Side-chain swaps in a nanobody against a helix-turn-helix regulator

The target is a helix-turn-helix transcriptional regulator from Hyphomicrobiales, or possibly one domain of it: MNDNNSVSPLVSLTDVCKMTSLSRFLIRALEKDGKFPKSVQLGAKRIAYVRSELEEWINDKIAQRCAA

The starting binder is this nanobody (VHH): QVQLVESGGGLVQAGDSLRLSCAASGRTLSIKAMAWFRQAPGKEREFVAAIRWSSGKTYYADSVRGRFTISKDNAKNTVNLRMNSLKSEDTAIYYCAAAVRYGSGTYSPAEEYEYWGQGTQVTVSS

A model of the two together, with the target as the first chain:
Amino acid sequence: MNDNNSVSPLVSLTDVCKMTSLSRFLIRALEKDGKFPKSVQLGAKRIAYVRSELEEWINDKIAQRCAA
Amino acid sequence: QVQLVESGGGLVQAGDSLRLSCAASGRTLSIKAMAWFRQAPGKEREFVAAIRWSSGKTYYADSVRGRFTISKDNAKNTVNLRMNSLKSEDTAIYYCAAAVRYGSGTYSPAEEYEYWGQGTQVTVSS
């Protein structure tokens, strides 16, 4: 059994920044405005995002490009 | 910028089935989730079912789980509610709602929805 191809259901804020090229500030601002998926609090200073919800956001952005 | 129109309500007998439909128009690409809520006379509006638009994942109130089915038609921007095994307790005005902001969890709080239809009456006689 090989677990190194498994994807985590959660994505760290750092990885979201790398994936989107957006700053932490912008991601958190978009979240507060309802324009980005809601974070999950993992600890006092640690948040993540649900991978399936992030994928929905990405797909929505792709669809918006096609509708423009 | 999203308009919602419900249809399919009516008077039925306990045990019957009914299908509600809600058509969305306007800026429908902004829709993140659609849902049904209901309000019986003298009661607060309550969550019935929701569907996330992109993934199709569905959520149900415990009182309707196993009896009601929410589904969507992407091509027509329509959400449907198939209601089976109806009970007198299901009598209510049923409202369609659309969320245009990203939410979390089940999309069950009414506050997550910015757009609402006019409602359609469902009456279940015993």

The site combines a target loop, G34 to K38, with an acidic helix carrying E53, E55, E56, W57, N59 and D60. The binder's CDR2 meets the helix through R52, S54 and S55, while CDR3 reaches the loop through R101 and Y102. Numbering is sequential along each chain, with no antibody scheme.

All structures and binding outcomes here are computed, and none is measured. Each step alters the template, meaning the best design so far.

Step 1 is R52D+G105A, and the takeaway is that predicted binding deteriorates sharply. In the template, R52 forms salt bridges with target E53 and E56, while G105 only grazes E53. The variant has no reliable pose. Placing an aspartate beside those glutamates plausibly turns attraction into repulsion, though the alanine may contribute too.

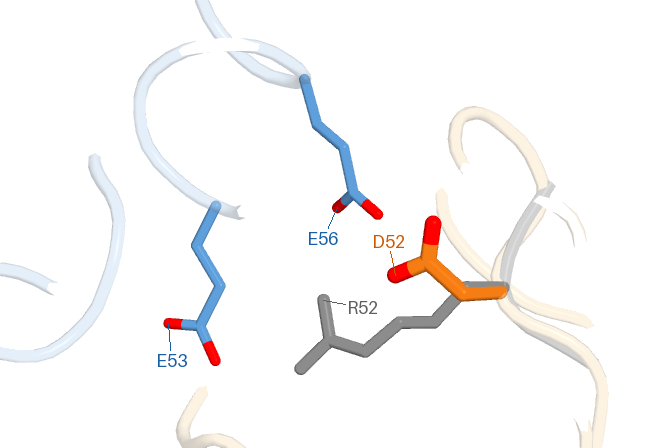
R52D laid onto the template's pose, with the old side chain gray, the new one orange, and target E53 and E56 blue. In every panel, a dashed line is a polar contact in that particular model; some don't hold up in repeat predictions, and the text doesn't count them.

Step 2 is Y102V+G103M, which the model says probably lowers affinity a great deal. Binder Y102 lies against target K35, F36, P37 and W57, hydrogen-bonds to D60, and pairs backbone to backbone with G34. Its neighbor G103 skims target K38 and E53. The variant cannot be placed confidently, and either losing the ring or crowding the adjacent position could be responsible.

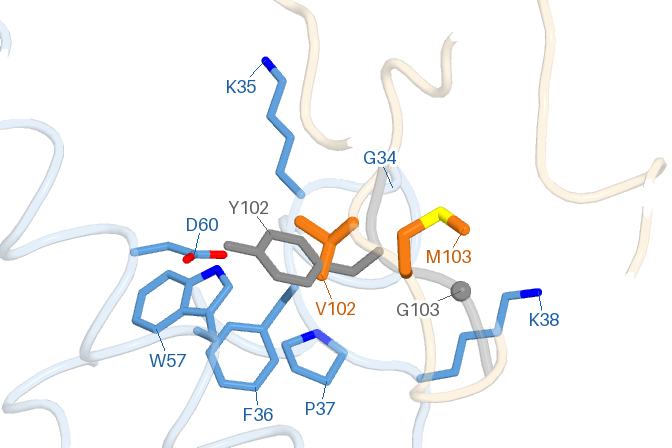
Y102V+G103M with target G34 to K38, W57 and D60.

After step 3, R52Y, the binder is expected to bind more loosely. Tyrosine cannot reproduce arginine's salt bridges to target E53 and E56, and no convincing pose emerges. This suggests that a large polar side chain is an incomplete substitute for positive charge here.

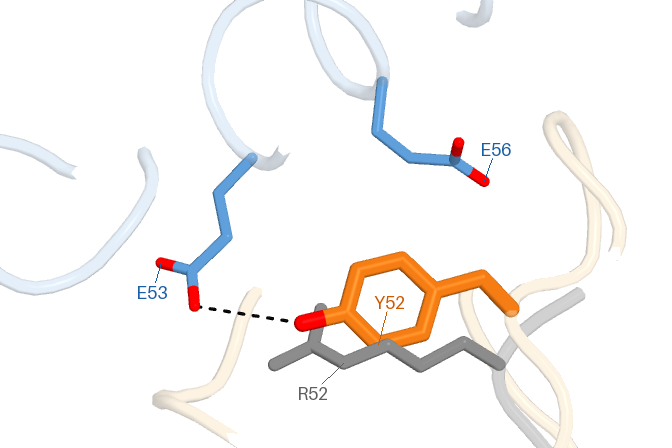
R52Y beside target E53 and E56.

Introducing Y102G in step 4 greatly decreases predicted affinity. Glycine could in principle keep the backbone hydrogen bond to target G34, but it has nothing to lay against the loop and W57 or extend toward D60. The pose becomes uncertain, and this lone swap points to a need for the tyrosine side chain.

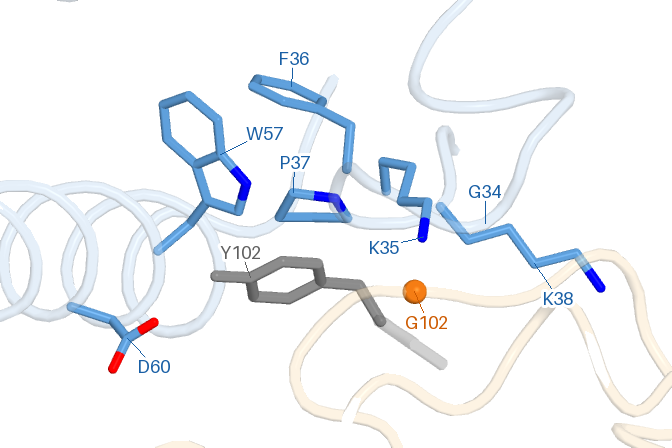
Y102G with target G34 to K38, W57 and D60.

For step 5, R52Y+S54L, the upshot is that modelled binding deteriorates. The template's R52 pairs with the target's glutamates and its S54 rests against E56, whereas the variant has no dependable placement. The result resembles R52Y alone, so leucine apparently does not make up for the missing charge.

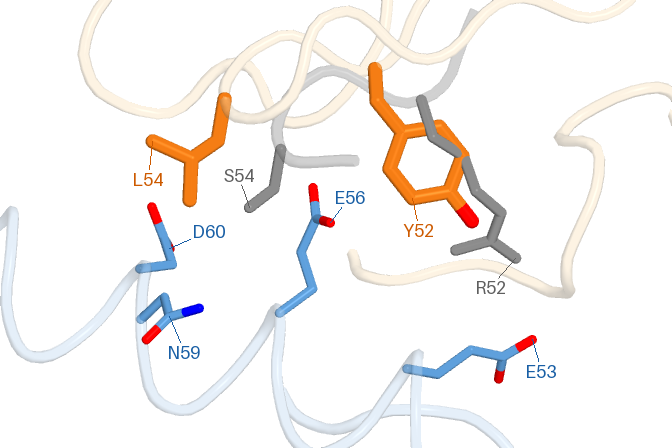
R52Y+S54L near target E53, E56, N59 and D60.

Per the model, R101N+Y102L in step 6 probably cuts affinity severely. Binder R101 originally leans on target G34, beside the tyrosine's patch, and the new residues cannot be located with confidence. Leucine is hydrophobic but lacks both the flat ring and the hydroxyl, which could explain the loss, although R101N's share is unknown.

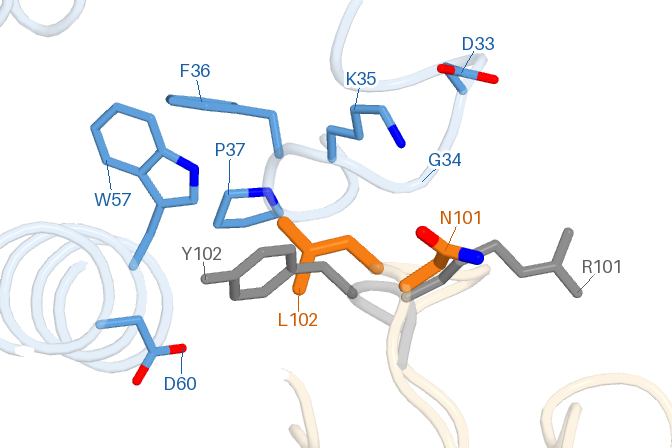
R101N+Y102L laid onto the template's pose, with target D33 to P37, W57 and D60.

After K32N+S55E in step 7, the binder is predicted to bind far more loosely. In the template, CDR1 residue K32 brushes target D60 and S55 hydrogen-bonds to target E56. The variant yields no trustworthy pose. Together the swaps remove a positive charge and add a negative one facing an acidic helix, so electrostatics is a reasonable suspect.

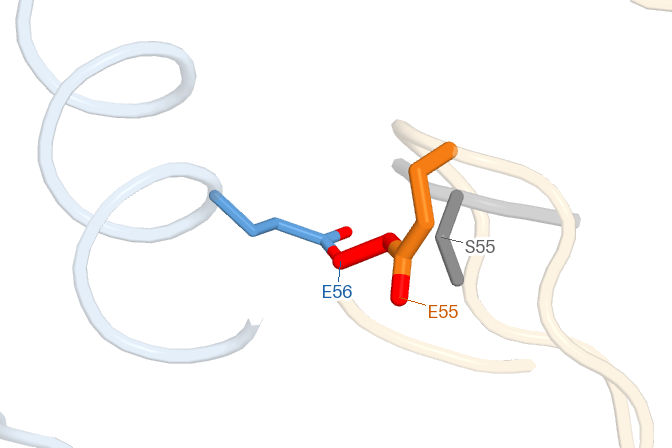
S55E next to target E56.

Step 8 introduces R52G, and computed affinity drops steeply. Glycine offers neither the salt bridges nor the packing that arginine supplies at target E53 and E56, and the pose is unresolved. Since R52Y costs less, side-chain bulk may have some value here even without the charge.

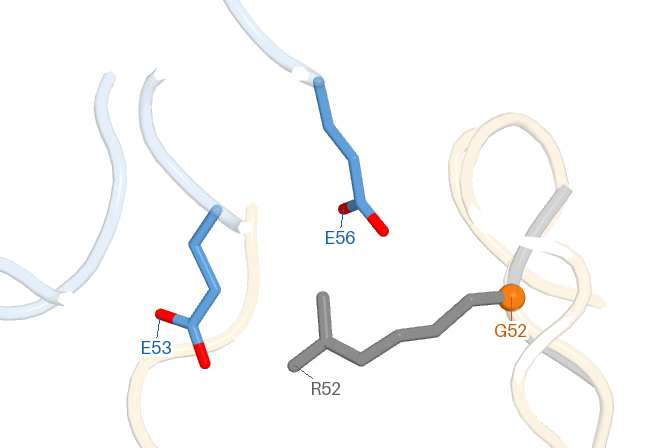
R52G laid onto the template's pose, with target E53 and E56.

The takeaway for step 9, L29Y+W53Q, is that predicted binding holds about steady. Neither binder position, 29 in CDR1 or 53 in CDR2, keeps a consistent contact with the target before or after. That probably explains why such substantial chemical changes are tolerated. The swaps are not carried forward.

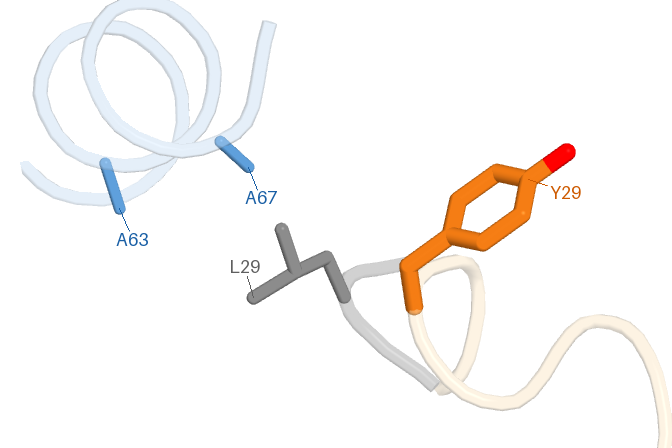
L29Y with target A63 and A67.

Step 10 is S54L+R101N, which according to the model probably lowers affinity. It replaces the binder residues resting on target E56 and G34, respectively, and leaves no clear pose. Losing a positive charge near an acidic surface may matter, but neither swap is tested alone. The template is still the starting sequence.

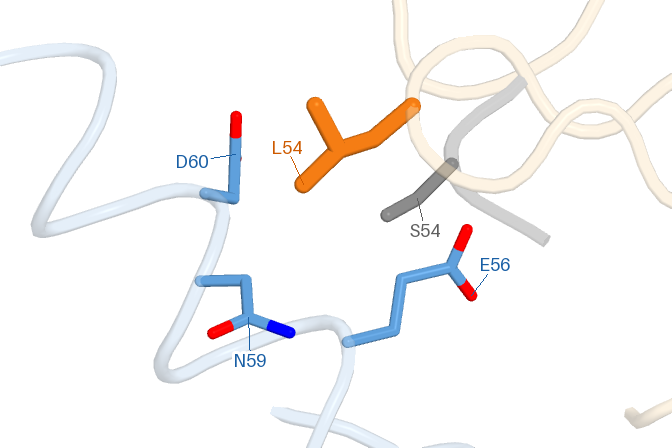
S54L near target E56, N59 and D60.

After step 11, S54R+S55F, the binder is expected to bind tighter. Both serines contact just E56 on the target. The new R54 extends along E56, N59 and D60 and forms a salt bridge with D60, while F55 trades the serine's hydrogen bond for packing against target E55, E56 and N59. Complementary charge and broader coverage of the helix plausibly both help, though the credit belongs to the pair. This becomes the template.

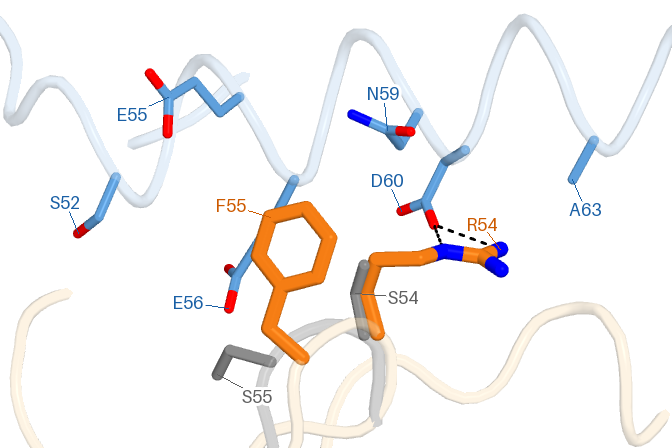
S54R+S55F with target S52, E55, E56, N59, D60 and A63.

Introducing G105S in step 12 increases predicted affinity. Where the CDR3 glycine hardly reaches target E53, serine makes a hydrogen bond to it. A small hydroxyl suits a nearby carboxylate, and serine may also make the binder's loop less floppy. The swap joins S54R+S55F in the template.

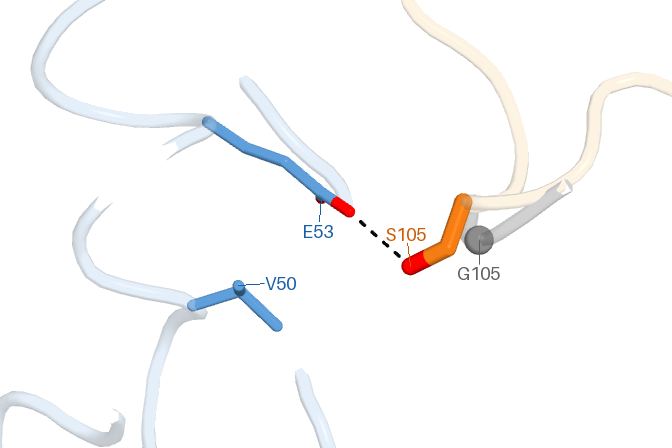
G105S beside target V50 and E53.

For step 13, R54H, the verdict is that computed binding deteriorates. Histidine still sits against target E56 and N59, but the packing and salt bridge with D60 disappear. It is shorter than arginine and mostly uncharged at neutral pH, which suggests that reach and charge matter here. The template keeps R54.

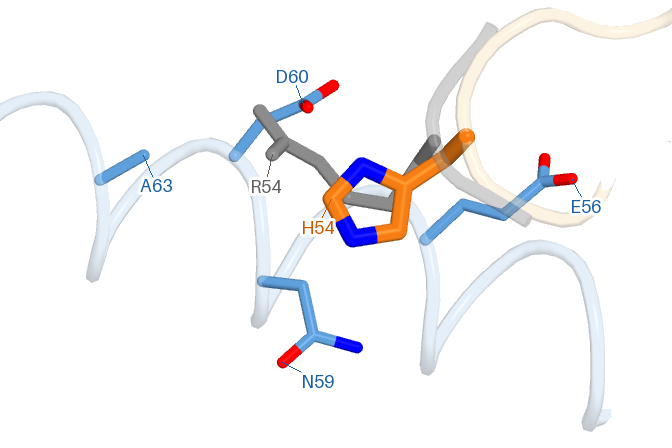
R54H with target E56, N59, D60 and A63.

Per the model, step 14's Y102R probably lowers affinity drastically. The template's tyrosine nestles against target G34 to P37 and W57 while hydrogen-bonding to D60, and the arginine variant finds no credible pose. Although arginine could in principle pair with D60, this partly hydrophobic patch seems to need tyrosine's shape more than another positive charge.

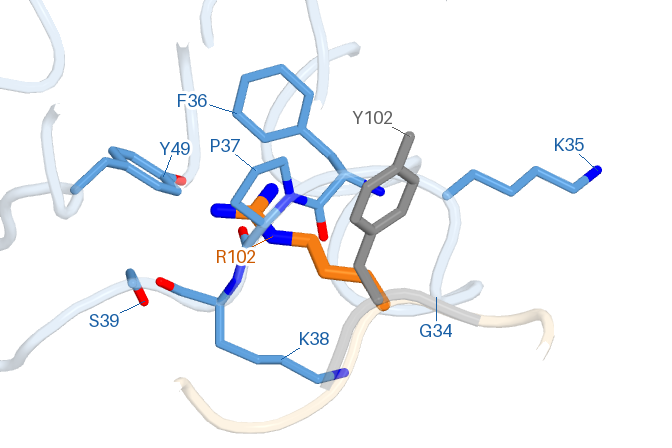
Y102R laid onto the template's pose, with target G34 to S39 and Y49.

After G103K in step 15, the binder is predicted to hold on much more loosely. The glycine makes only glancing contact with target K38, and the lysine variant has no settled placement. That faint contact does not itself explain the loss. Crowding, repulsion from K38, or a backbone turn that needs glycine are all possible.

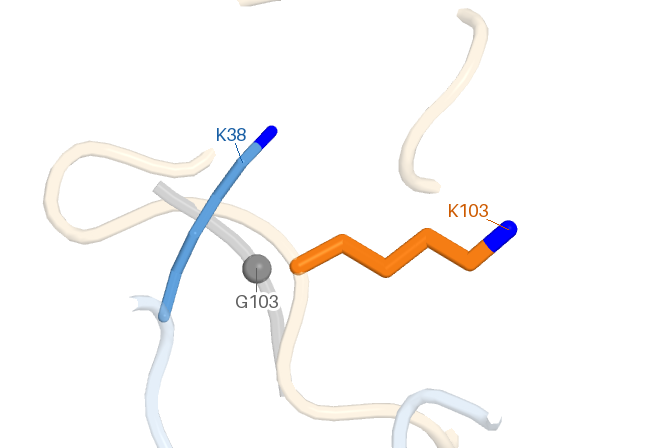
G103K next to target K38.

Introducing Y102F in step 16 sharply decreases modelled affinity. Phenylalanine retains the ring that lies against the target's loop and W57, lacking only the hydroxyl, yet no reliable pose remains. The natural inference is that the hydrogen bond to target D60 is central to anchoring this residue.

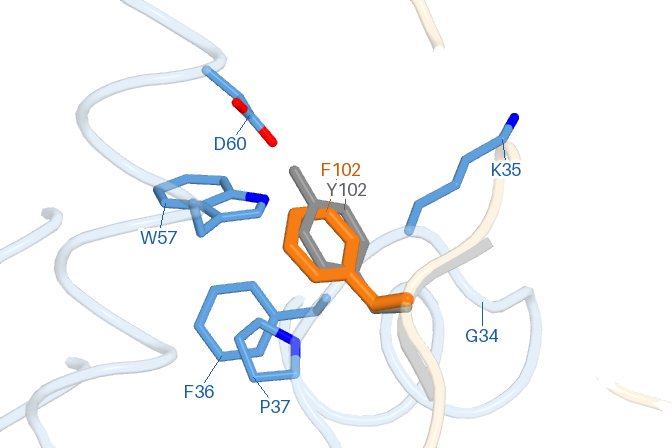
Y102F with target G34 to P37, W57 and D60.

The takeaway for step 17, F55L+Y102E, is that predicted binding deteriorates badly. The binder loses one ring from the target's E55, E56 and N59 and another from the loop patch, and its placement becomes uncertain. Glutamate near target D60 is probably unfavorable, consistent with the other losses of Y102, but F55L cannot be judged separately.

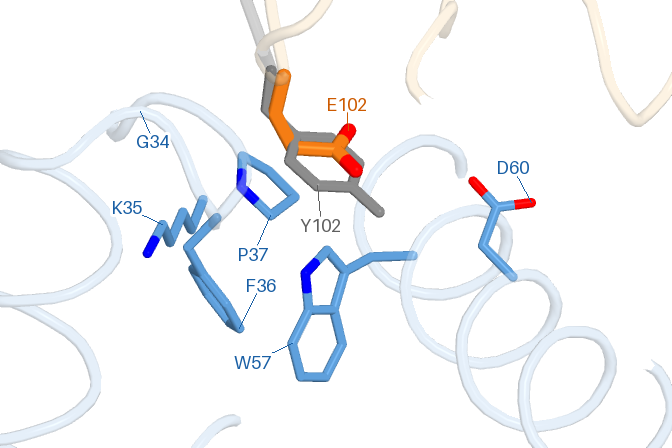
Y102E with target G34 to P37, W57 and D60.

The best design overall is the step 12 template, carrying S54R+S55F+G105S: QVQLVESGGGLVQAGDSLRLSCAASGRTLSIKAMAWFRQAPGKEREFVAAIRWRFGKTYYADSVRGRFTISKDNAKNTVNLRMNSLKSEDTAIYYCAAAVRYGSSTYSPAEEYEYWGQGTQVTVSS

It is predicted to bind far better than the starting nanobody, with moderate confidence in the modelled interface.

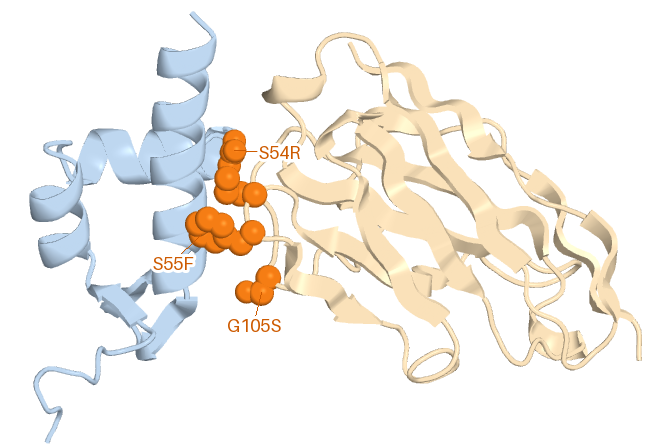
The whole final complex, with the target pale blue, the binder pale orange, and side chains that differ from the start as orange spheres.

For this target, the predictions favor tyrosine at binder position 102, with its ring against the target's loop and W57, its backbone paired with G34, and its hydroxyl toward D60. Along the acidic helix they favor long, positive side chains: in the final model, binder R52 forms a salt bridge with target E56, and binder R54 and K32 do so with D60. Binder S105 supplies a small hydrogen-bond donor for target E53. Binder F55 covers the helix, and R101 touches target G34 and hydrogen-bonds to the backbone of D33, though the individual worth of binder K32, F55 and R101 is untested.

The same predictions argue against replacing binder Y102, even with phenylalanine, against giving up the arginines at 52 and 54, and against large side chains at G103. Acidic residues facing the helix also look unfavorable, although they appear only in paired swaps. Positive charge seems to pay where it can reach a target carboxylate while leaving the binder's Y102 and G103 intact.